Engineer: What surface does this minibinder cover on its target, an HTH LytTR-type domain-containing protein from Enterobacterales?

The target sequence is: MAESGFISLELSRSQAPVTISKTAILFAEADNDTPESTHLHCVGGITHTVNGVFNDIAELLPRFIKTHRRDNGQPAVAIHDWNVSYIEKGNDASAVVYFTESGSSITVRESYEDIIAKFHAL

The starting binder is: MSEEQYIALSQLNQGYTRIFSPIRQSVKRRYPGLSAEERARILREEAAEPTARYKAQLALIRAAA

Structure prediction before any mutation:
């Protein structure tokens, strides 16, 4: 199946259309306090908050690895493996995912062993 | 957050998706001539009860720590 490298969504605040390159997305993040919206954390420190519940947005991102962030209220995240540089074991059944963008990382609430198994299964 | 809290949050998010997404699609279908901002207002009104129930359940999950 030919799949576009872009997704077209609506920004939550303005309702304006936005078209986003999937390779520009480091990770998508649920907003548990605003569940109708999803945050797309992109390269360059840019975050797009878009209309759509996380589970629907994650279905548009099939190669993204699903897990939970340890901080920020432990929301569900979908991580683009394309933008991951390396993963380290963290404390207390956690792992730190470092992105190819320098200085960017997230800590996930999933053991190192479990998260690397997900990345290897892609 | 405990393993039980993670499972409960995942189930809550799945349940909300099943309720909210059809409402959003229905609003889009019923009001194609309105602005995106006006459809968003209608969606907030029609989804108000399920969204309020979601937030109440989230608070219970967080308090169970």
């Amino acid at each position: 199946m030919a799949e576009s490298g872009f997704i077209s969504l609506e920004l939550s605040r303005s309702q304006a259309p936005v078209t986003i390159s999937k390779t520009a997305i480091l990770f998508a993040e649920a907003d548990n306090d605003t569940p109708e919206s999803t945050h797309l954390h992109c390269v360059g420190g840019i975050t797009h908050t878009v209309n759509g519940v996380f589970n629907d947005i994650a279905e548009l991102l099939p190669r993204f690895i699903k897990t939970h962030r340890r901080d920020n209220g432990q929301p569900a995240v979908a991580i683009h493996d394309w933008n991951v540089s390396y993963i380290e074991k963290g404390n207390d059944a956690s792992a730190v995912v470092y992105f190819t963008e320098s200085g960017s990382s997230i800590t996930v609430r999933e053991s190192y062993e479990d998260i690397i198994a997900k990345f290897h299964a892609l | 957050m405990s393993e039980e809290q993670y499972i409960a949050l995942s189930q809550l998010n799945q349940g909300y998706t099943r309720i909210f997404s059809p409402i959003r699609q229905s609003v889009k279908r019923r009001y194609p001539g309105l602005s995106a901002e006006e459809r968003a207002r209608i969606l907030r009104e029609e989804a108000a009860e399920p969204t309020a129930r979601y937030k109440a359940q989230l608070a219970l999950i967080r308090a169970a720590a």

Analyst: It covers a largely polar surface made mostly of loops. The target's Pro35 and Val53 offer nonpolar footholds among Asn32, Asp33, Glu36 and the helical residues Asn55 and Asp56, while His68, Gln74 and Arg109 meet the binder's N-terminal end. The binder's first helix supplies most of the contacts, with support from the second. All structures and outcomes here are computed predictions, untested by experiment. Each step is compared with the template, meaning the best design so far.

Engineer: What does L9Q do in the binder's first helix?

Analyst: It is expected to reduce affinity greatly. Leu9 rests against the target's Asn32, whereas the glutamine variant has no reliable predicted placement. A polar target residue can still offer a packing surface, and leucine may cover this one better than a flexible amide that is costly to take out of water.

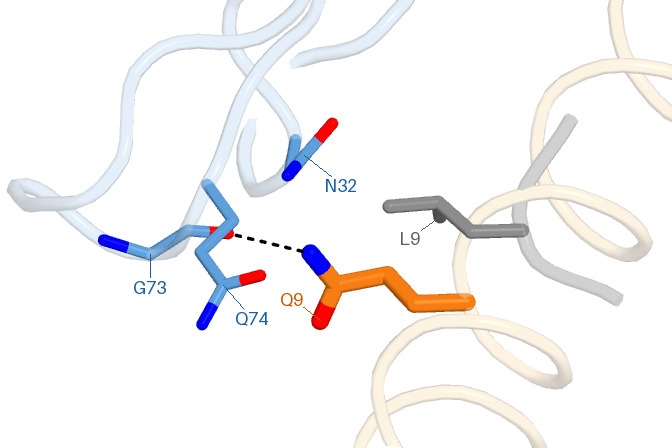
Binder replacement L9Q, with the old side chain in gray, the new one in orange, and target residues Asn32, Gly73 and Gln74 in blue. The close-ups each come from a single predicted structure, whose polar contacts are dashed; only those that persist from model to model count as bonds in the text.

Engineer: And Q14S, further along that helix?

Analyst: Predicted affinity is essentially unchanged. Gln14 only grazes the target's Asn55, and serine does the same, so shortening the side chain seems to give up little. The starting design remains the template.

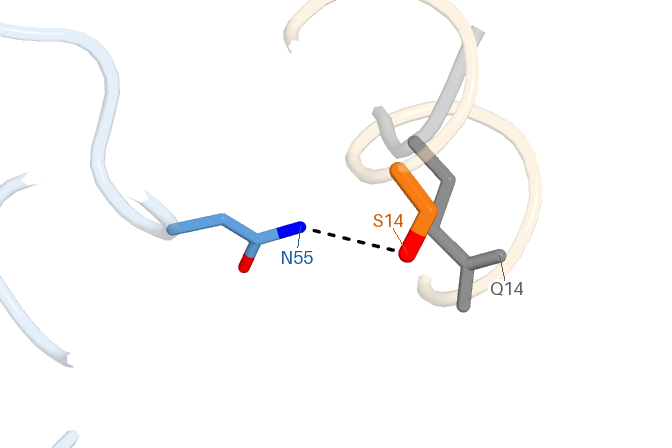
Binder replacement Q14S beside the target's Asn55.

Engineer: What about T17L with E37K, one in each helix?

Analyst: That variant is expected to be a much weaker binder. Thr17 sits against the target's Val53 and Asn55, while Glu37 just brushes its Ser14 and Gln15. With both replaced, the binding arrangement becomes uncertain. Leucine may crowd the interface, but this step cannot separate that from the charge reversal.

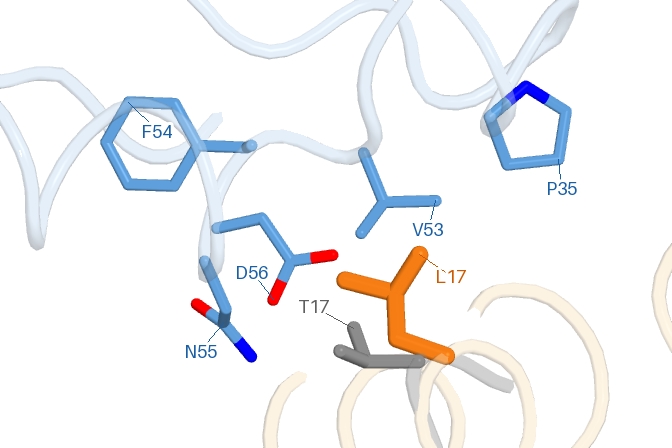
T17L laid onto the template's pose, with target residues Pro35, Val53, Phe54, Asn55 and Asp56.

Engineer: How does T17A fare by itself?

Analyst: A large loss of affinity is expected. Alanine lacks the hydroxyl and methyl branches that threonine presents near the target's Val53 and Asn55, and no dependable complex emerges. This template may rely on that packing to stay seated.

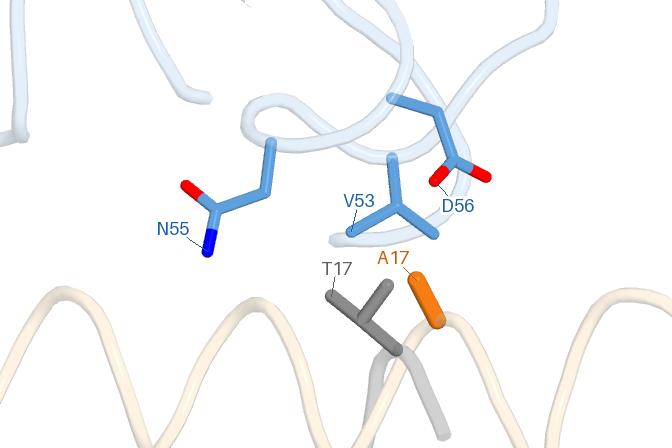
Binder replacement T17A near target residues Val53, Asn55 and Asp56.

Engineer: What follows from R62L, near the end of the second helix?

Analyst: It is expected to reduce affinity sharply. Arg62 forms a salt bridge with the target's Asp33, which uncharged leucine cannot do, and the variant's position is unresolved. The charge pair plausibly secures this end of the helix to the target loop.

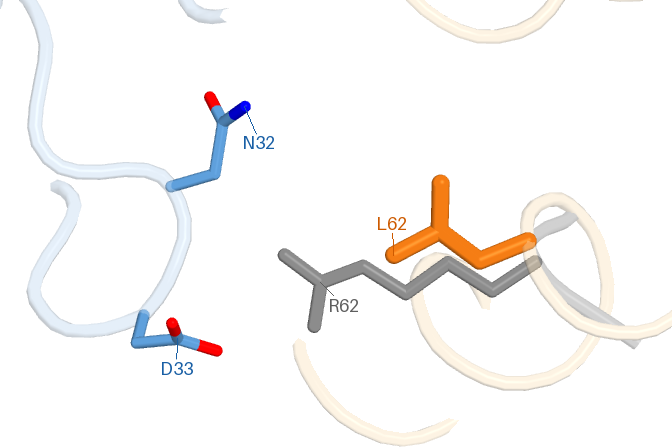
R62L laid onto the template's pose, with the target's Asn32 and Asp33.

Engineer: Back in the first helix, what does T17H give?

Analyst: It is expected to give a far weaker binder. Threonine's fit against the target's Val53 and Asn55 gives way to an uncertain placement. Histidine can also form hydrogen bonds, so polarity alone seems insufficient, and its ring may be too bulky here.

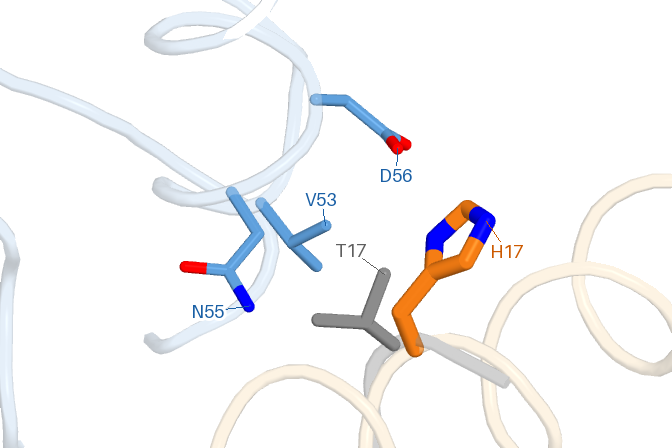
Binder replacement T17H beside target residues Val53, Asn55 and Asp56.

Engineer: Suppose K28R in the first helix comes with Y54N in the second?

Analyst: Together they are expected to reduce affinity substantially. Lys28 has no lasting contact, but Tyr54 lies against the target's Asn32 and Pro35 and hydrogen-bonds to the Asn32 backbone. The variant cannot be placed reliably. Losing tyrosine's ring and reach is the likelier cause, although neither replacement is isolated.

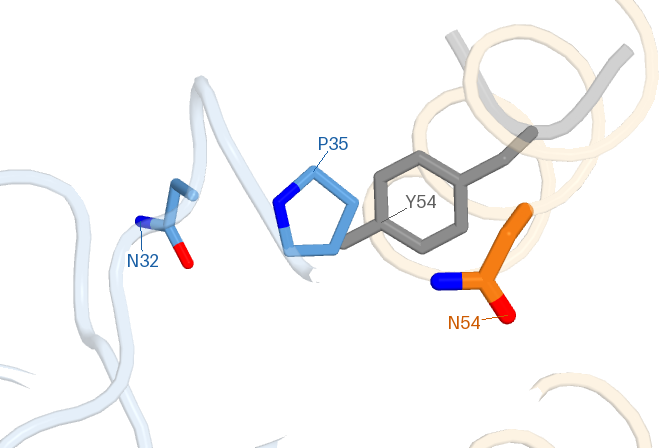
Binder replacement Y54N with the target's Asn32 and Pro35.

Engineer: What happens with Y6Q, early in the first helix?

Analyst: This is expected to be a weaker binder. Tyr6 lies against the target's His68, Gln74 and Arg109, with hydrogen bonds to Gln74 and Arg109. Glutamine could form such bonds in principle, yet it yields no trustworthy arrangement, which suggests that the aromatic surface matters.

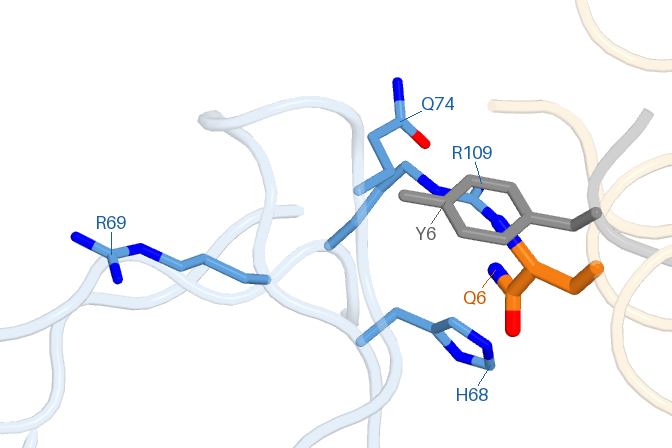
Binder replacement Y6Q among target residues His68, Arg69, Gln74 and Arg109.

Engineer: And E3W together with T17F, both in that helix?

Analyst: Expected affinity falls steeply. In the template, Glu3 forms a salt bridge with the target's Arg109, and Thr17 meets its Val53 and Asn55. The variant has no settled placement. Tryptophan removes the charge and phenylalanine adds considerable bulk, so either could be responsible.

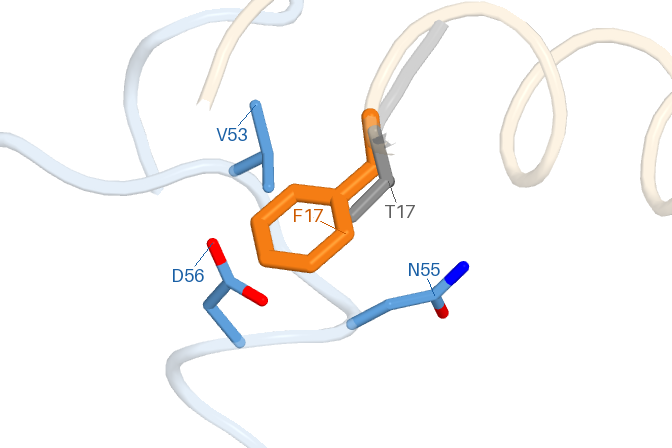
T17F laid onto the template's pose, with target residues Val53, Asn55 and Asp56.

Engineer: What does R18P do in the middle of the first helix?

Analyst: It is expected to make a much weaker binder. Arg18 has no persistent target contact, so lost contacts do not explain why the complex becomes uncertain. Proline lacks the backbone amide hydrogen that a helix needs, and it probably distorts the segment carrying most of the interface.

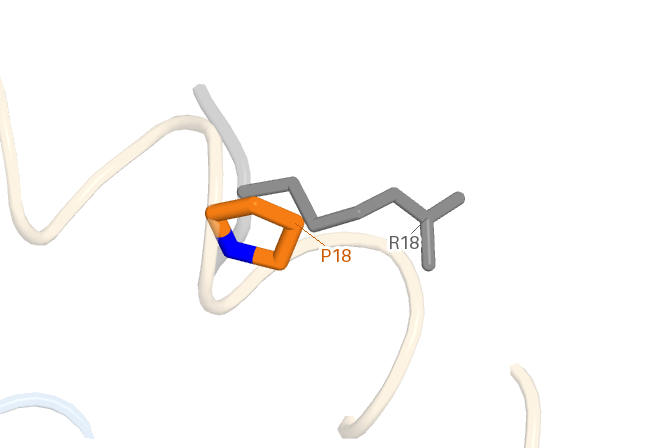
Binder replacement R18P, with no target residue close enough to be drawn.

Engineer: How about nearby F20M?

Analyst: That replacement is expected to reduce affinity greatly. Phe20 presses against the target's Glu36 and Val53, while methionine leaves the binder's position in doubt. Both side chains are hydrophobic, so this spot may need the breadth and rigidity of a ring.

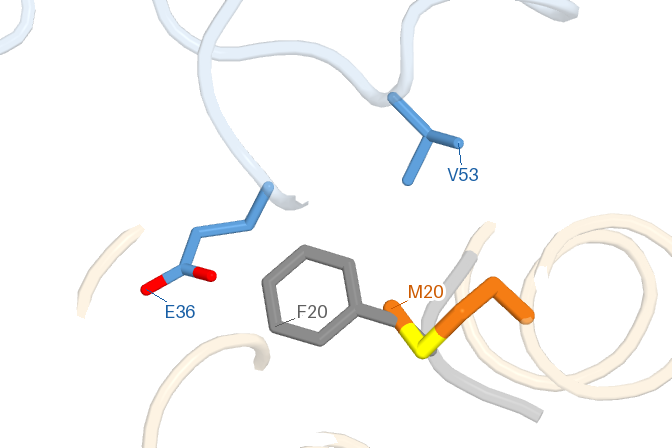
Binder replacement F20M beside the target's Glu36 and Val53.

Engineer: What comes of pairing Y16L with K28Y in the same helix?

Analyst: A far weaker binder is expected, so the template is still the starting design. Tyr16 covers the target's Pro35 and Val53, Lys28 has no regular partner, and the variant's contacts cannot be assigned with confidence. Leucine may cover that nonpolar patch poorly, though a cost from K28Y cannot be excluded.

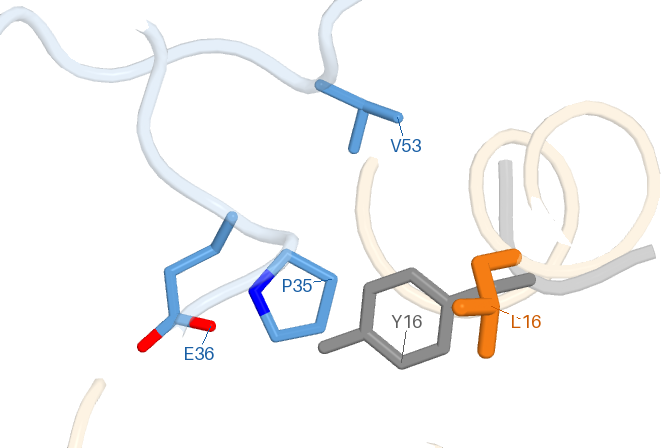
Binder replacement Y16L with target residues Pro35, Glu36 and Val53.

Engineer: What happens with Y6F?

Analyst: It is expected to enhance affinity, and the variant becomes the template. Phe6 stays against the target's His68 and Arg109, while giving up tyrosine's hydrogen bonds and its contact with Gln74. Taken with Y6Q, this suggests that the ring is the useful part. The hydroxyl's bonds may not repay the cost of removing it from water.

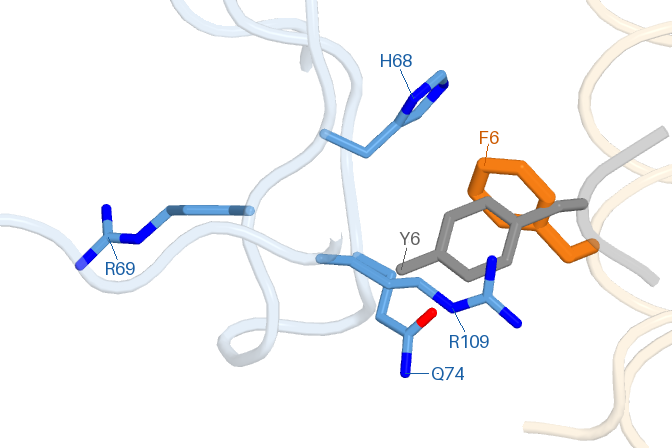
Binder replacement Y6F among target residues His68, Arg69, Gln74 and Arg109.

Engineer: And N13Y, two turns along the helix?

Analyst: This is expected to be a much stronger binder, and it is carried forward with Phe6. Asn13 hydrogen-bonds to the target's Asn32. Tyrosine trades that for packing against the target's Ala30, Pro35 and Phe54, plus a hydrogen bond to the Phe54 backbone. It appears to reach nonpolar surface that asparagine leaves unused while still satisfying its own polar group.

Elsewhere, the binder's Phe6 gains contact with Gln74, its Gln14 hydrogen-bonds to Asn55, and its Tyr54 regains packing against Asn32, suggesting that the whole binder sits more snugly.

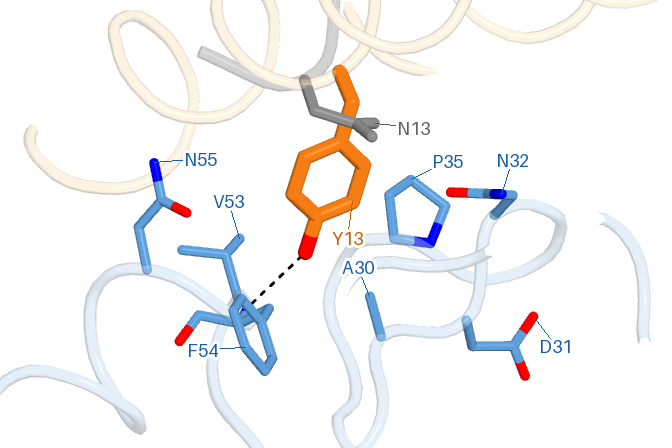
Binder replacement N13Y with target residues including Ala30, Asn32, Pro35 and Phe54.

Engineer: What about M1L, at the N-terminus, combined with Q14N?

Analyst: The pair is expected to reduce affinity and is not kept. Met1 touches the target's Gly73 and Gln74, whereas leucine reaches only Gln74. Asn14 retains the hydrogen bond to the target's Asn55, though perhaps with poorer geometry from its shorter side chain. Either change could contribute.

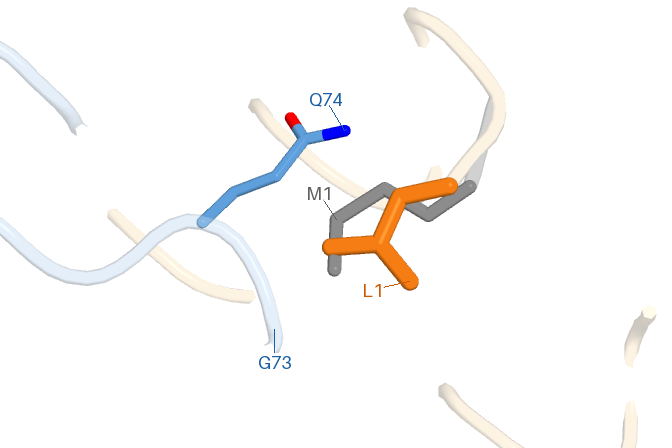
Binder replacement M1L beside the target's Gly73 and Gln74.

Engineer: How does Y54W fare in the second helix?

Analyst: It is expected to reduce affinity severely. Tyr54 fits against the target's Asn32 and Pro35 and bonds to the Asn32 backbone, but tryptophan produces no credible placement. Being aromatic is apparently not enough, since the larger ring may fit badly and lacks tyrosine's hydroxyl.

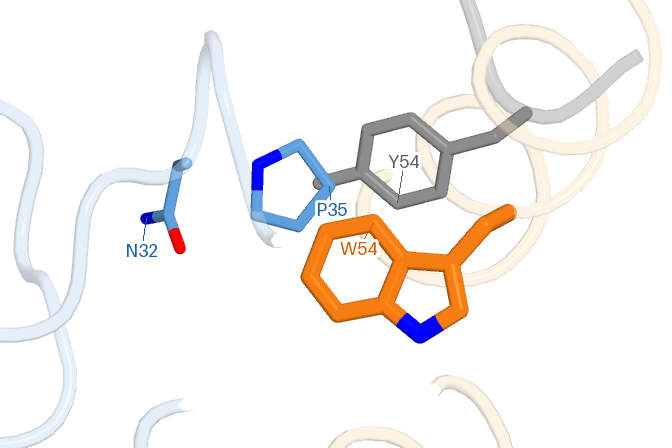
Binder replacement Y54W with the target's Asn32 and Pro35.

Engineer: What if M1L comes with T17A?

Analyst: Expected affinity stays about level, and the template is unchanged. Leu1 keeps the target's Gln74 but loses Gly73, and Ala17 keeps Val53 but loses Asn55. Meanwhile the binder's Tyr13 gains a hydrogen bond to the backbone of the target's Pro35. Alanine is tolerated here, unlike in the starting design, perhaps because Phe6 and Tyr13 now hold the helix in place.

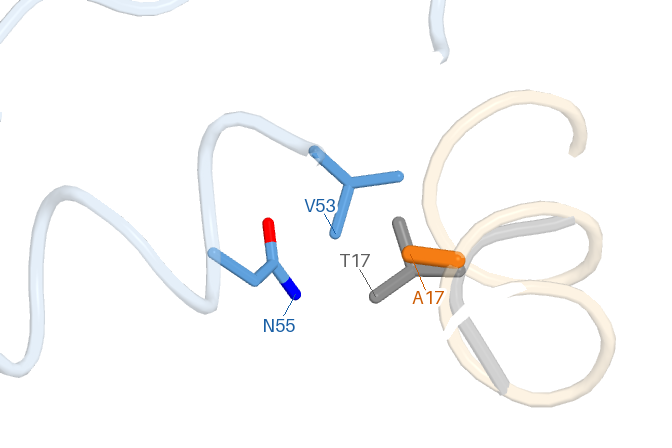
Binder replacement T17A beside the target's Val53 and Asn55.

Engineer: And T17A with R18K?

Analyst: That combination is expected to enhance affinity, and both replacements enter the template. Ala17 again touches the target's Val53 without Asn55, and the bond from the binder's Tyr13 to the Pro35 backbone appears again. Neither arginine nor lysine at position 18 engages the target consistently.

Since the added bond accompanies alanine in both steps, a smaller side chain may let Tyr13 settle differently. The gain in predicted affinity still belongs to the pair, because neither replacement is tried alone on this template.

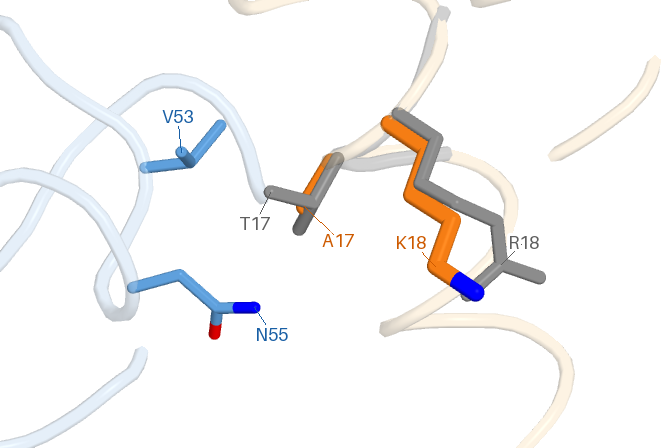
Binder replacements T17A and R18K, with the target's Val53 and Asn55.

Engineer: What do F6Q and L9Q do together?

Analyst: They are expected to make a weaker binder, so the template stands. Gln6 touches and hydrogen-bonds to the target's Gln74 and Arg109, but loses the ring's contact with His68. Gln9 stays against the target's Asn32 and adds a bond to the Gly73 backbone. The binder also loses Met1's contact with Gly73 and Glu3's salt bridge with Arg109. The new hydrogen bonds apparently fail to compensate for the lost packing and charge pairing.

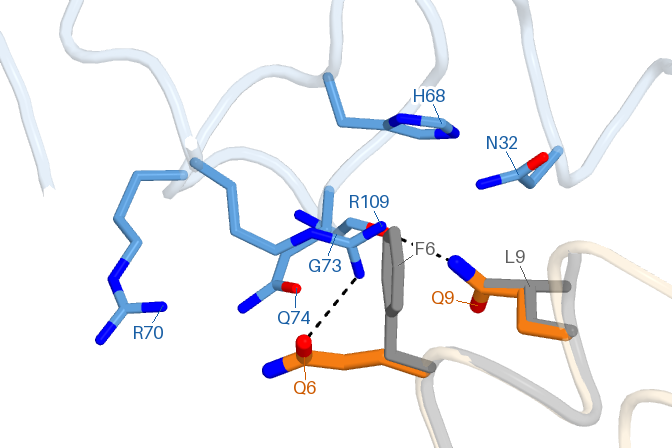
Binder replacements F6Q and L9Q with target residues Asn32, His68, Arg70, Gly73, Gln74 and Arg109.

Engineer: Which design comes out best overall?

Analyst: The one carrying Y6F, N13Y, T17A and R18K, which is expected to be a much stronger binder than the starting design and has a confidently predicted interface.

Its sequence is: MSEEQFIALSQLYQGYAKIFSPIRQSVKRRYPGLSAEERARILREEAAEPTARYKAQLALIRAAA

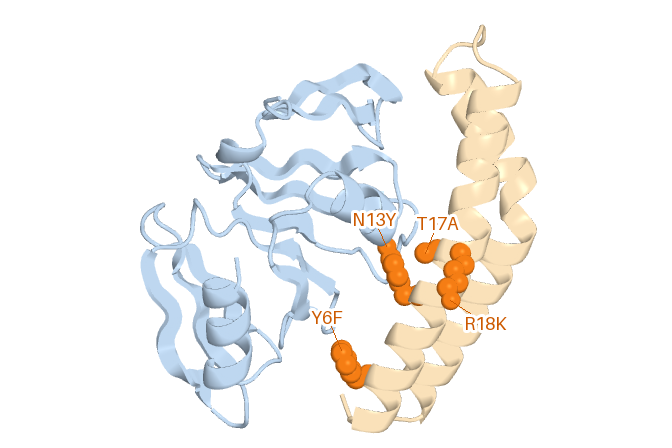
The final complex, with the target in pale blue, the binder in pale orange, and side chains that differ from the start as orange spheres.

Engineer: What does this target want from a binder, then?

Analyst: The predictions favor aromatic side chains matched to each site. At binder position 6, phenylalanine suits the target's His68, Gln74 and Arg109. At positions 13 and 54, tyrosine combines packing around the target's Pro35 with hydrogen bonds to its backbone. The binder's Phe20 covers Val53, as does Tyr16, whose importance is inferred from a paired replacement.

Around those rings, they favor keeping the binder's Leu9 against Asn32 and its Arg62 paired with Asp33. Evidence for keeping Met1, Glu3 and Gln14 is less direct. Position 17 appears to need a small side chain, with threonine preferred in the starting design and alanine, alongside Lys18, once Phe6 and Tyr13 are present.

They disfavor proline within the first helix, glutamine at positions 6 and 9, methionine at 20, tryptophan at 54 and, at least in the starting design, bulk at 17. Although this surface is largely polar, the predictions favor hydrogen bonds that come with close packing over those that replace it.